The binder in this story covers a patch of an Actinomycetes FAS1 domain-containing protein where strands meet neighbouring loops and helices. The surface mixes hydrophobic side chains with polar and charged ones.

Target sequence: MAQDPVATAASNNPLLSTLVTAVKQAGLVDTLNSAQNITVFAPTNDAFAKIPKADLDALLADKAKLTKVLTYHVTPERLAPDALAGTHKTLEGGDLTVTGTTPDFTVNGNSKVLCGNVRTANATVYIVDTVLMPAS

The starting design, a 77-residue minibinder: DEEIIEVIREKIEELQELVEETYDPEEAADMNMYILFVMILINIAAENGKDYYFSTEAVEKMEKVKDKLLELVEELR

The two are predicted to dock like this:
Amino acid sequence: MAQDPVATAASNNPLLSTLVTAVKQAGLVDTLNSAQNITVFAPTNDAFAKIPKADLDALLADKAKLTKVLTYHVTPERLAPDALAGTHKTLEGGDLTVTGTTPDFTVNGNSKVLCGNVRTANATVYIVDTVLMPAS
Amino acid sequence: DEEIIEVIREKIEELQELVEETYDPEEAADMNMYILFVMILINIAAENGKDYYFSTEAVEKMEKVKDKLLELVEELR
Repeated sequence: MAQDPVATAASNNPLLSTLVTAVKQAGLVDTLNSAQNITVFAPTNDAFAKIPKADLDALLADKAKLTKVLTYHVTPERLAPDALAGTHKTLEGGDLTVTGTTPDFTVNGNSKVLCGNVRTANATVYIVDTVLMPAS
Repeated sequence: DEEIIEVIREKIEELQELVEETYDPEEAADMNMYILFVMILINIAAENGKDYYFSTEAVEKMEKVKDKLLELVEELR
């Protein structure tokens, strides 16, 4: 993972396969791989499974909404665990709020970081148990 | 323990199917999370980084389901 760009690194993990499919359907693979010094909150397949199937299918079919949701998972700076708590503006434009301290962070009060500070070539990844939804 | 990790790495899809067939959905989800973390450890160890961490809850769940997962791994050997 450390030598690969973030979308490529995620494709090597079958438990992140839904995220990879969503990124491909939104056309964001090159955007995420070419961005420099970003932080990605990566929801697991189980995180996506919490979304009702009809809602997930509708999300994946709507490229504009999918792009908005996926870019909400990305911040434009690499955040180490000692800088992760606080409010951060996302690439979507909205803010996300991280509470807690290492090793126990929660995003937006409902998404728990399961594994953090996973380094890729261009990004630091925090694996989360719930898909982050922008206010819309 | 390295031999068990290699079985998981090579047979992760078969292992996930066996978990889903063998255990209730709630228990299977905990076991799939443990498999995810083993796969993360495998990938990170191969790239020499050790800055990652697991949450306290994730560690507790991994210990809770470890023996059950190891039994399934032995069945796949």

All structures and binding outcomes here are computed, and none has been checked by experiment. Each trial mutates the best binder so far, called the reference, and is compared with it.

Trial 1. Do I12P, N32R and F54Y give the binder better predicted affinity than it starts with?

Result: Yes, better predicted affinity, and this becomes the reference. The start has no reliable placement on the target. Now R32 lies against target L15 and forms a salt bridge with target D46, Y54 rests on target C115, and P12 makes no lasting contact. The charge pair plausibly helps, though no mutation is tested alone.

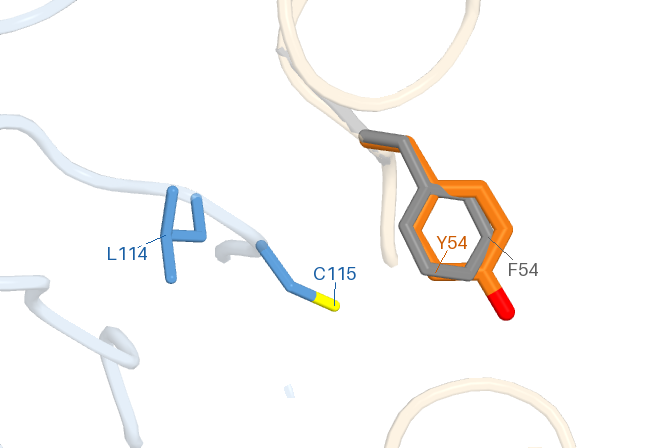
F54Y near target L114 and C115, with the old side chain gray, the new one orange and target residues blue. Throughout, dashed lines are the polar contacts of just the one model drawn; the discussion ignores those that don't recur across predictions.

Trial 2. Could Q16M and D51E give the binder a tighter hold?

Result: No, the modelled hold stays similar, and the reference stands. M16 adds target P14 to the contact Q16 has with target L15. E51, acidic like D51, keeps the salt bridge to target R119 and the backbone hydrogen bond to target N117.

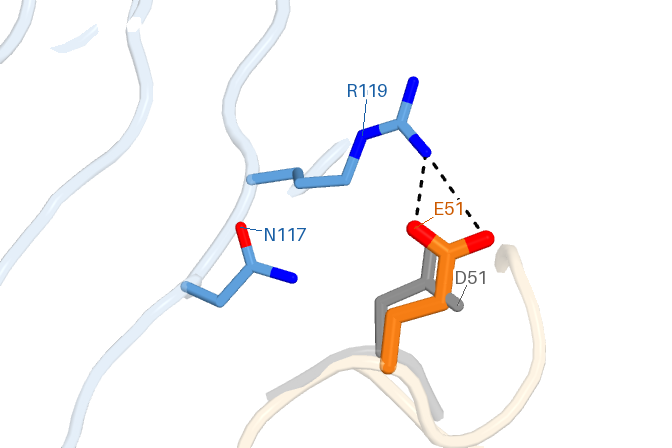
D51E beside target N117 and R119.

Trial 3. Is the P12S, Y53A and E57L version a better binder than the reference?

Result: No, it is predicted to be poorer and is dropped. In the reference, the loop residue Y53 nestles among target P81, T102, P103, F105, G116, N117 and Y126, while E57 pairs with target K112. Losing both ring and charge may explain why the variant cannot be placed reliably.

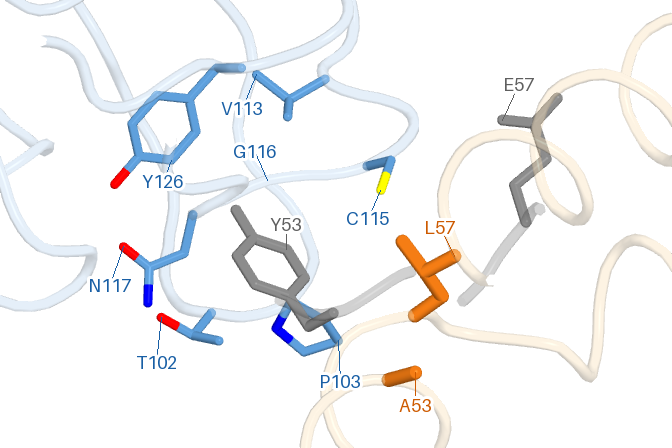
Y53A and E57L laid onto the reference pose, near target T102, P103, G116 and Y126.

Trial 4. Do V7I, Q16I and I44N favour or disfavour binding?

Result: They favour predicted binding and are carried forward. I16 spans target P14 and L15, while binder E13 gains target P14 and binder I40 gains target C115. N44 only grazes target V118, where I44 sat snugly, and position 7 stays off the interface. M16 reached the same pair without benefit, so that contact alone may not explain the gain.

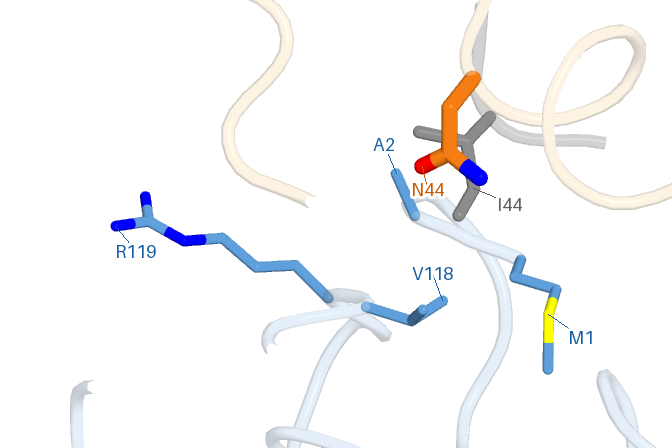
I44N near target M1, A2, V118 and R119.

Trial 5. Does the F37G, N43Q and V59R variant bind less well than the reference?

Result: No, it is predicted to bind better and takes over. G37 gives up the phenylalanine's contacts with target L114 and C115, but binder M33 now meets target L114 and binder P12 meets target P14. Q43 adds a backbone hydrogen bond with target M1, and R59 makes no stable contact. Removing the bulky ring may let the helix settle differently.

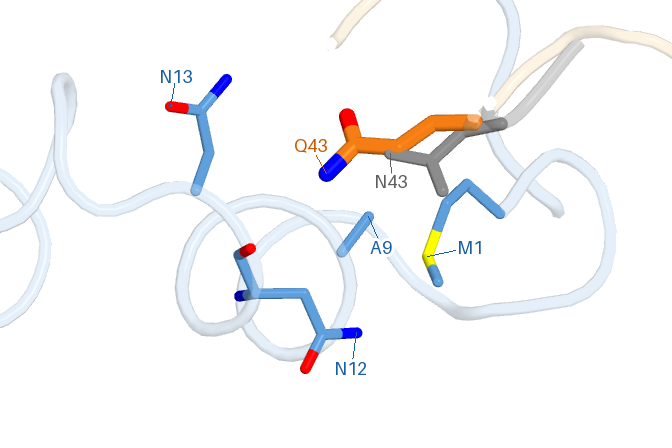
N43Q near target M1, A9, N12 and N13.

Trial 6. In what direction, if any, would M33L, E47N and A58M move binding?

Result: Upward in the prediction, giving a new reference. A58 hardly reaches target L114, whereas M58 covers it and target C115, plausibly burying more hydrophobic surface. L33 keeps target L114 and N47 picks up target M1. Binder Q43 loses its backbone bond, and binder Y54 eases off target C115.

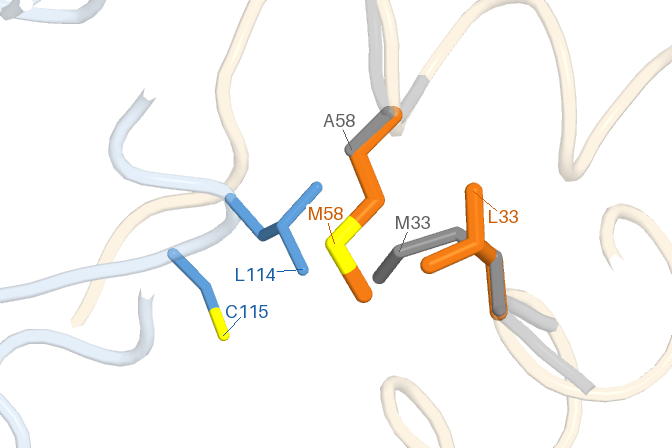
M33L and A58M beside target L114 and C115.

Trial 7. Do M31F and R32N improve affinity over the reference?

Result: No, predicted affinity is poorer, so neither is kept. N32 still touches target L15, but a neutral hydrogen bond replaces the salt bridge to target D46. Position 31 has no lasting contact either way, making the lost charge the likelier cause.

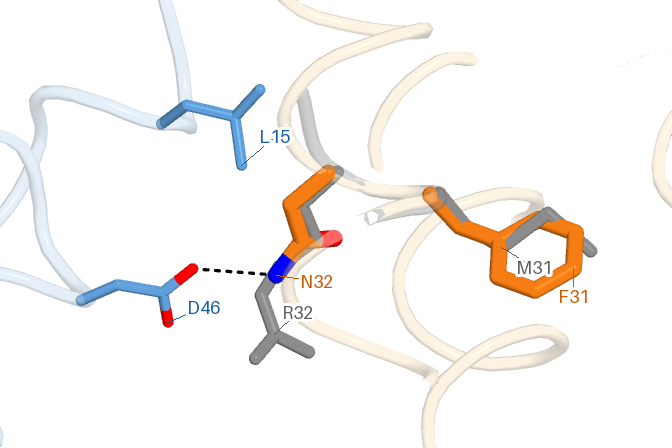
R32N and M31F, with target L15 and D46.

Trial 8. Could L33M, M39K and N44I tighten the binder's hold?

Result: No, the computed hold is far looser. M39 lies across target N13 and P14, which K39 merely brushes, perhaps because a charged tip prefers water. M33 retains target L114, while I44 loses the asparagine's faint contacts.

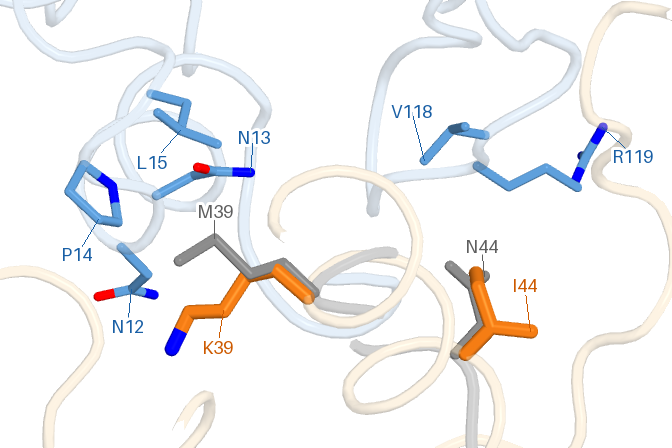
M39K and N44I near target N13, P14, V118 and R119.

Trial 9. Would E13W, Y52N and E57K make a better binder?

Result: No, a far poorer one is predicted. W13 still meets target P14 and N52 still meets target V118, but K57 cannot pair with the equally positive target K112. Binder L36 also loses target I127. New hydrogen bonds from binder Q43 and N44 to the target backbone apparently fail to compensate.

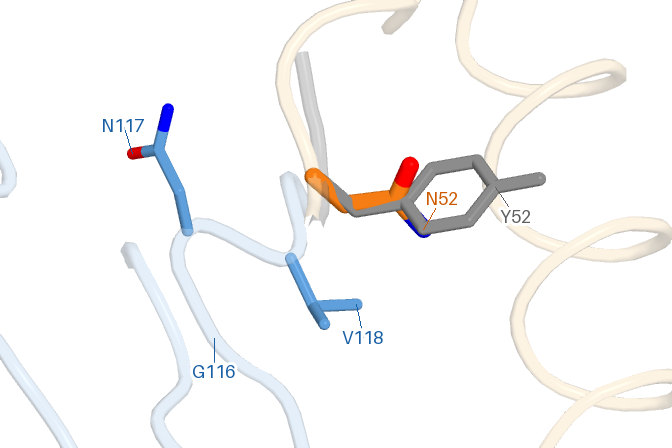
Y52N beside target G116, N117 and V118.

Trial 10. Is binding favoured or disfavoured by R32Y, D51E and M58V?

Result: It is strongly disfavoured in the model. Y32 keeps target L15 but forfeits the salt bridge, and the shorter V58 reaches target L114 without C115. E51 preserves its backbone bond and was tolerated in trial 2, so suspicion falls on the other two.

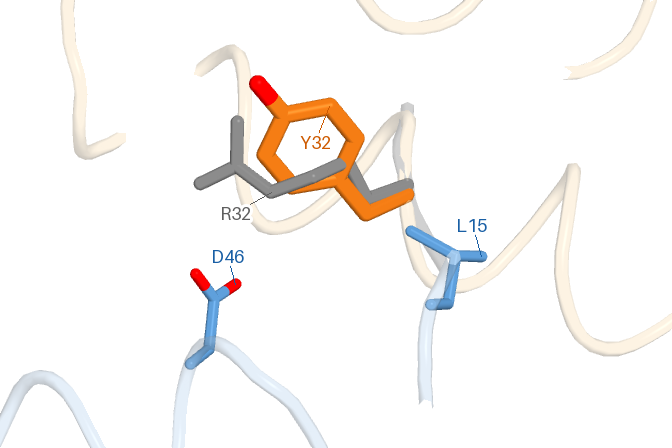
R32Y beside target L15 and D46.

Trial 11. Does the Y53L, S55L and E57Q variant bind less well?

Result: Yes, far less well by prediction. Backbone bonds from positions 53 and 55 survive, but L53 loses target T102 and N117, and L55 lacks the hydroxyl that bonds to the backbone of target L114. Neutral Q57 gives up the salt bridge to target K112. Any of these losses could contribute.

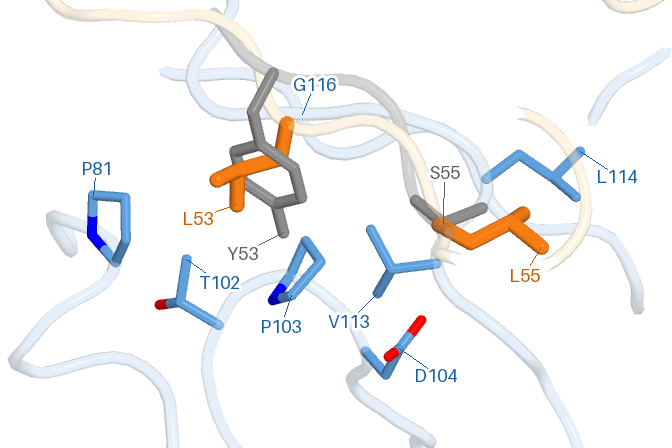
Y53L and S55L near target P81, T102, P103, L114 and G116.

Trial 12. Which way, if any, would L33M, Q43N and Y53L shift binding?

Result: Sharply downward, as computed. L53 picks up target C115 but loses target T102, N117 and Y126. M33 keeps target L114, and position 43 swaps target A2 for M1. Both M33 and N43 appeared in earlier references, suggesting that leucine's failure to replace the broad ring matters most.

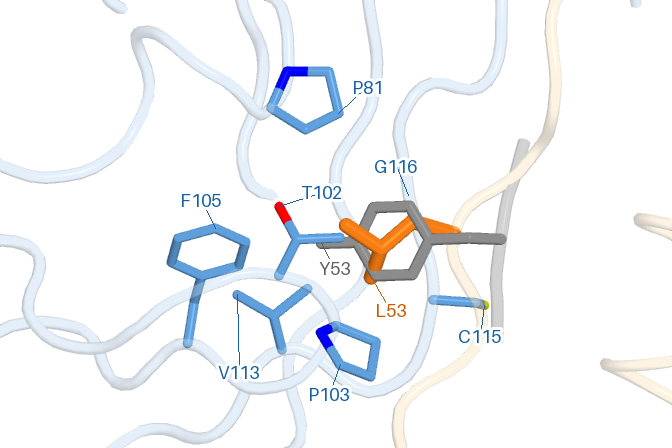
Y53L among target P81, T102, P103, F105, C115 and G116.

Trial 13. Do L36Y and Q43V bring better affinity?

Result: No, much poorer predicted affinity. Y36 keeps the leucine's contacts with target L15 and I127 and adds target N13, L16 and C115. Yet binder I40 loses target I127, and V43 loses target A2. The larger ring may crowd the interface: touching more residues need not mean fitting better.

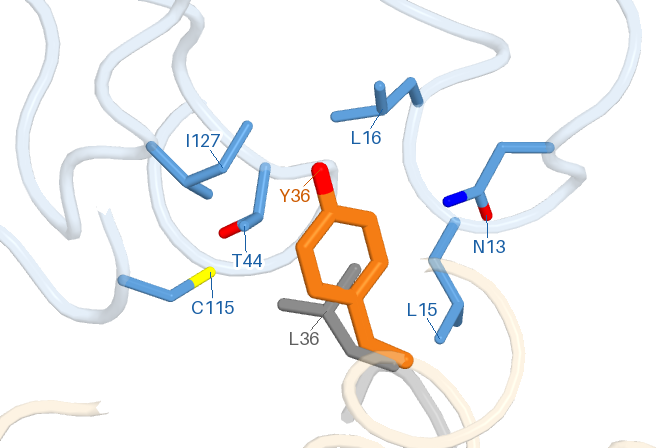
L36Y among target N13, L15, L16, C115 and I127.

Trial 14. Could A29K, Y53Q and E57Y strengthen the grip on the target?

Result: No, the modelled grip loosens. Of the tyrosine's contacts, Q53 retains only the backbone bond to target G116. Y57 leans on target K112 and L114 without a salt bridge, and K29, like the alanine, only skims target D46. Binder Y52 moves from target V118 to P81 and T102, seemingly an inadequate substitute for the missing ring.

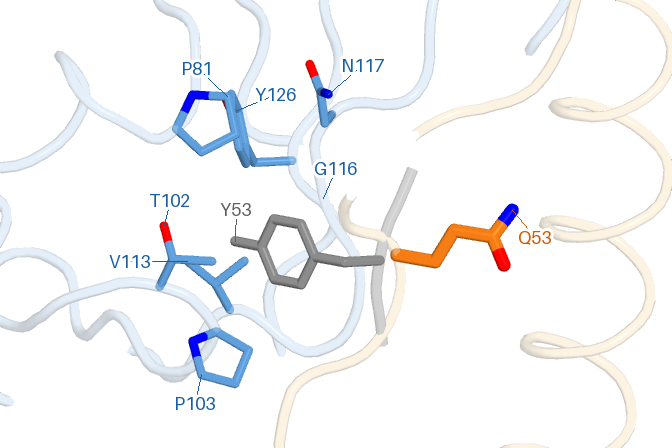
Y53Q near target P81, T102, P103, G116 and Y126.

Trial 15. Is the I16A, R32D and D51G version the better binder?

Result: No, it is expected to be far poorer. D32 puts a negative charge beside target D46, probably turning attraction into repulsion. The small A16 loses target P14 and scarcely reaches target L15, while G51 maintains the backbone bond to target N117.

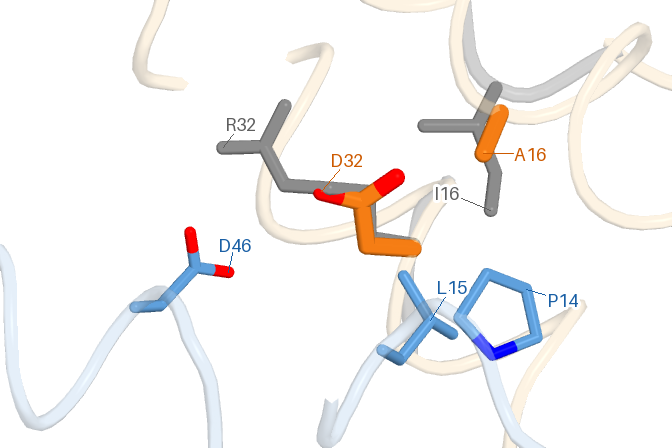
R32D and I16A near target P14, L15 and D46.

Trial 16. Do R32D, S55A and M58W work for or against binding?

Result: Heavily against predicted binding. With no dependable placement for the variant, the explanation must come from the reference. D32 would face the acidic target D46, A55 has no hydroxyl to offer target L114, and W58 may be too bulky for the methionine's place.

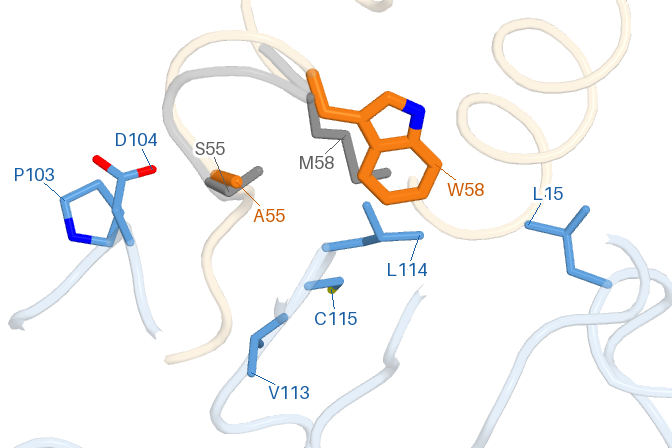
S55A and M58W, with target D104, V113, L114 and C115.

Trial 17. Does the M39T, Q43V and Y54V variant bind less well than the reference?

Result: Yes, less well in the model. The short T39 loses target P14 and only grazes target N13, and V43 lets go of target A2. Position 54 stays marginal. Threonine and valine also tend to suit helices poorly, which could add to the cost at 39 and 43.

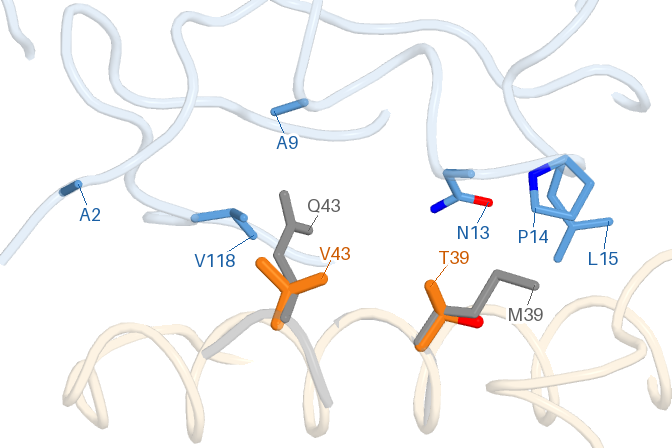
M39T and Q43V near target A2, A9, N13 and P14.

Trial 18. In what direction would M39H, N47L and M58I move binding, if at all?

Result: Steeply downward in the prediction, so the trial 6 design remains the reference. H39 gains a hydrogen bond to the backbone of target N12 but loses target P14. I58 loses target C115, as valine did, and L47 trades target M1 for A2. Methionine's flexible reach seems useful at both 39 and 58.

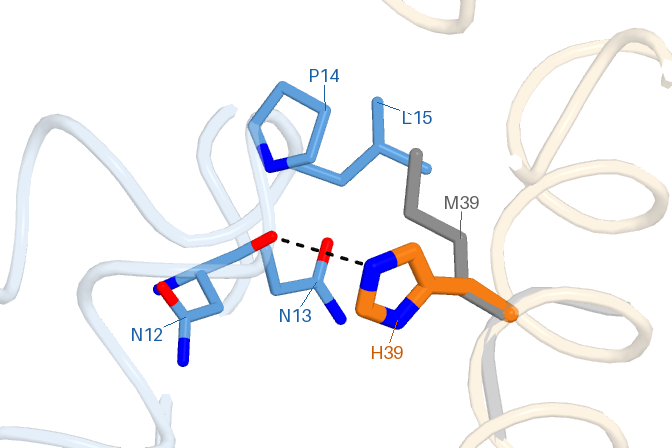
M39H beside target N12, N13, P14 and L15.

Trial 19. Do K64R and V65T give better affinity than the reference has?

Result: Yes, better predicted affinity, and both are kept. These positions in the binder's last helix make no lasting contact with the target before or after, so the contacts do not explain the gain.

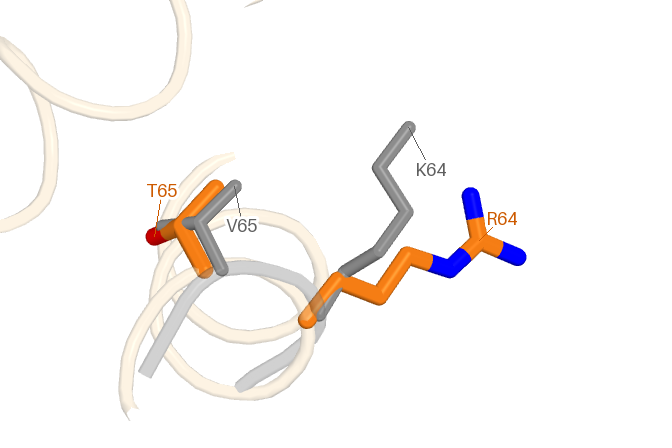
K64R and V65T, with no target residue close enough to draw.

The trial 19 design is the overall best, carrying the mutations of trials 1, 4, 5, 6 and 19. It is predicted to bind far better than the start, with a confidently modelled interface.

Final sequence: DEEIIEIIREKPEELIELVEETYDPEEAADMRLYILGVMILIQNAANNGKDYYYSTEMREKMERTKDKLLELVEELR

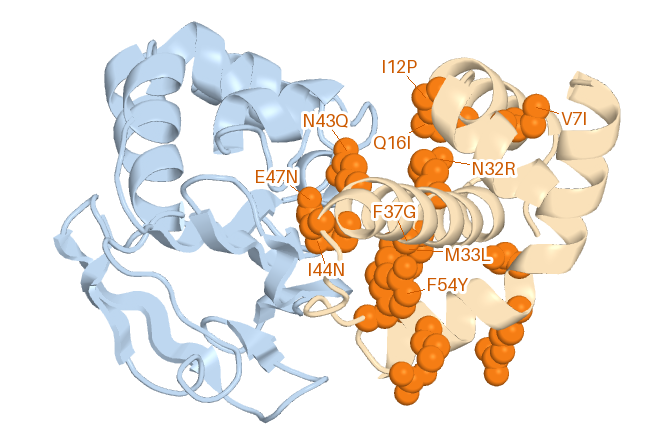
The final complex, with the target pale blue, the binder pale orange and side chains that differ from the start as orange spheres.

So what does this target want? The predictions favour a binder loop running along target L114 to N117, held by backbone hydrogen bonds from binder positions 51, 53 and 55. Tyrosine at 53 spreads across target P81, P103, F105 and Y126, and serine at 55 supplies an extra bond. Two charge pairs accompany this loop: binder R32 with target D46, and binder E57 with target K112.

Elsewhere the models favour well-sized hydrophobic side chains on the binder: I16 and M39 around target P14, L36 and I40 on target I127, and L33 and M58 on target L114, with M58 also reaching target C115.

Since mutations always came in groups, the warnings are inferences. The predictions argue against removing or reversing the charges at binder positions 32 and 57, losing the ring at 53 or the hydroxyl at 55, replacing the methionines at 39 and 58, and putting a bulky ring at 36.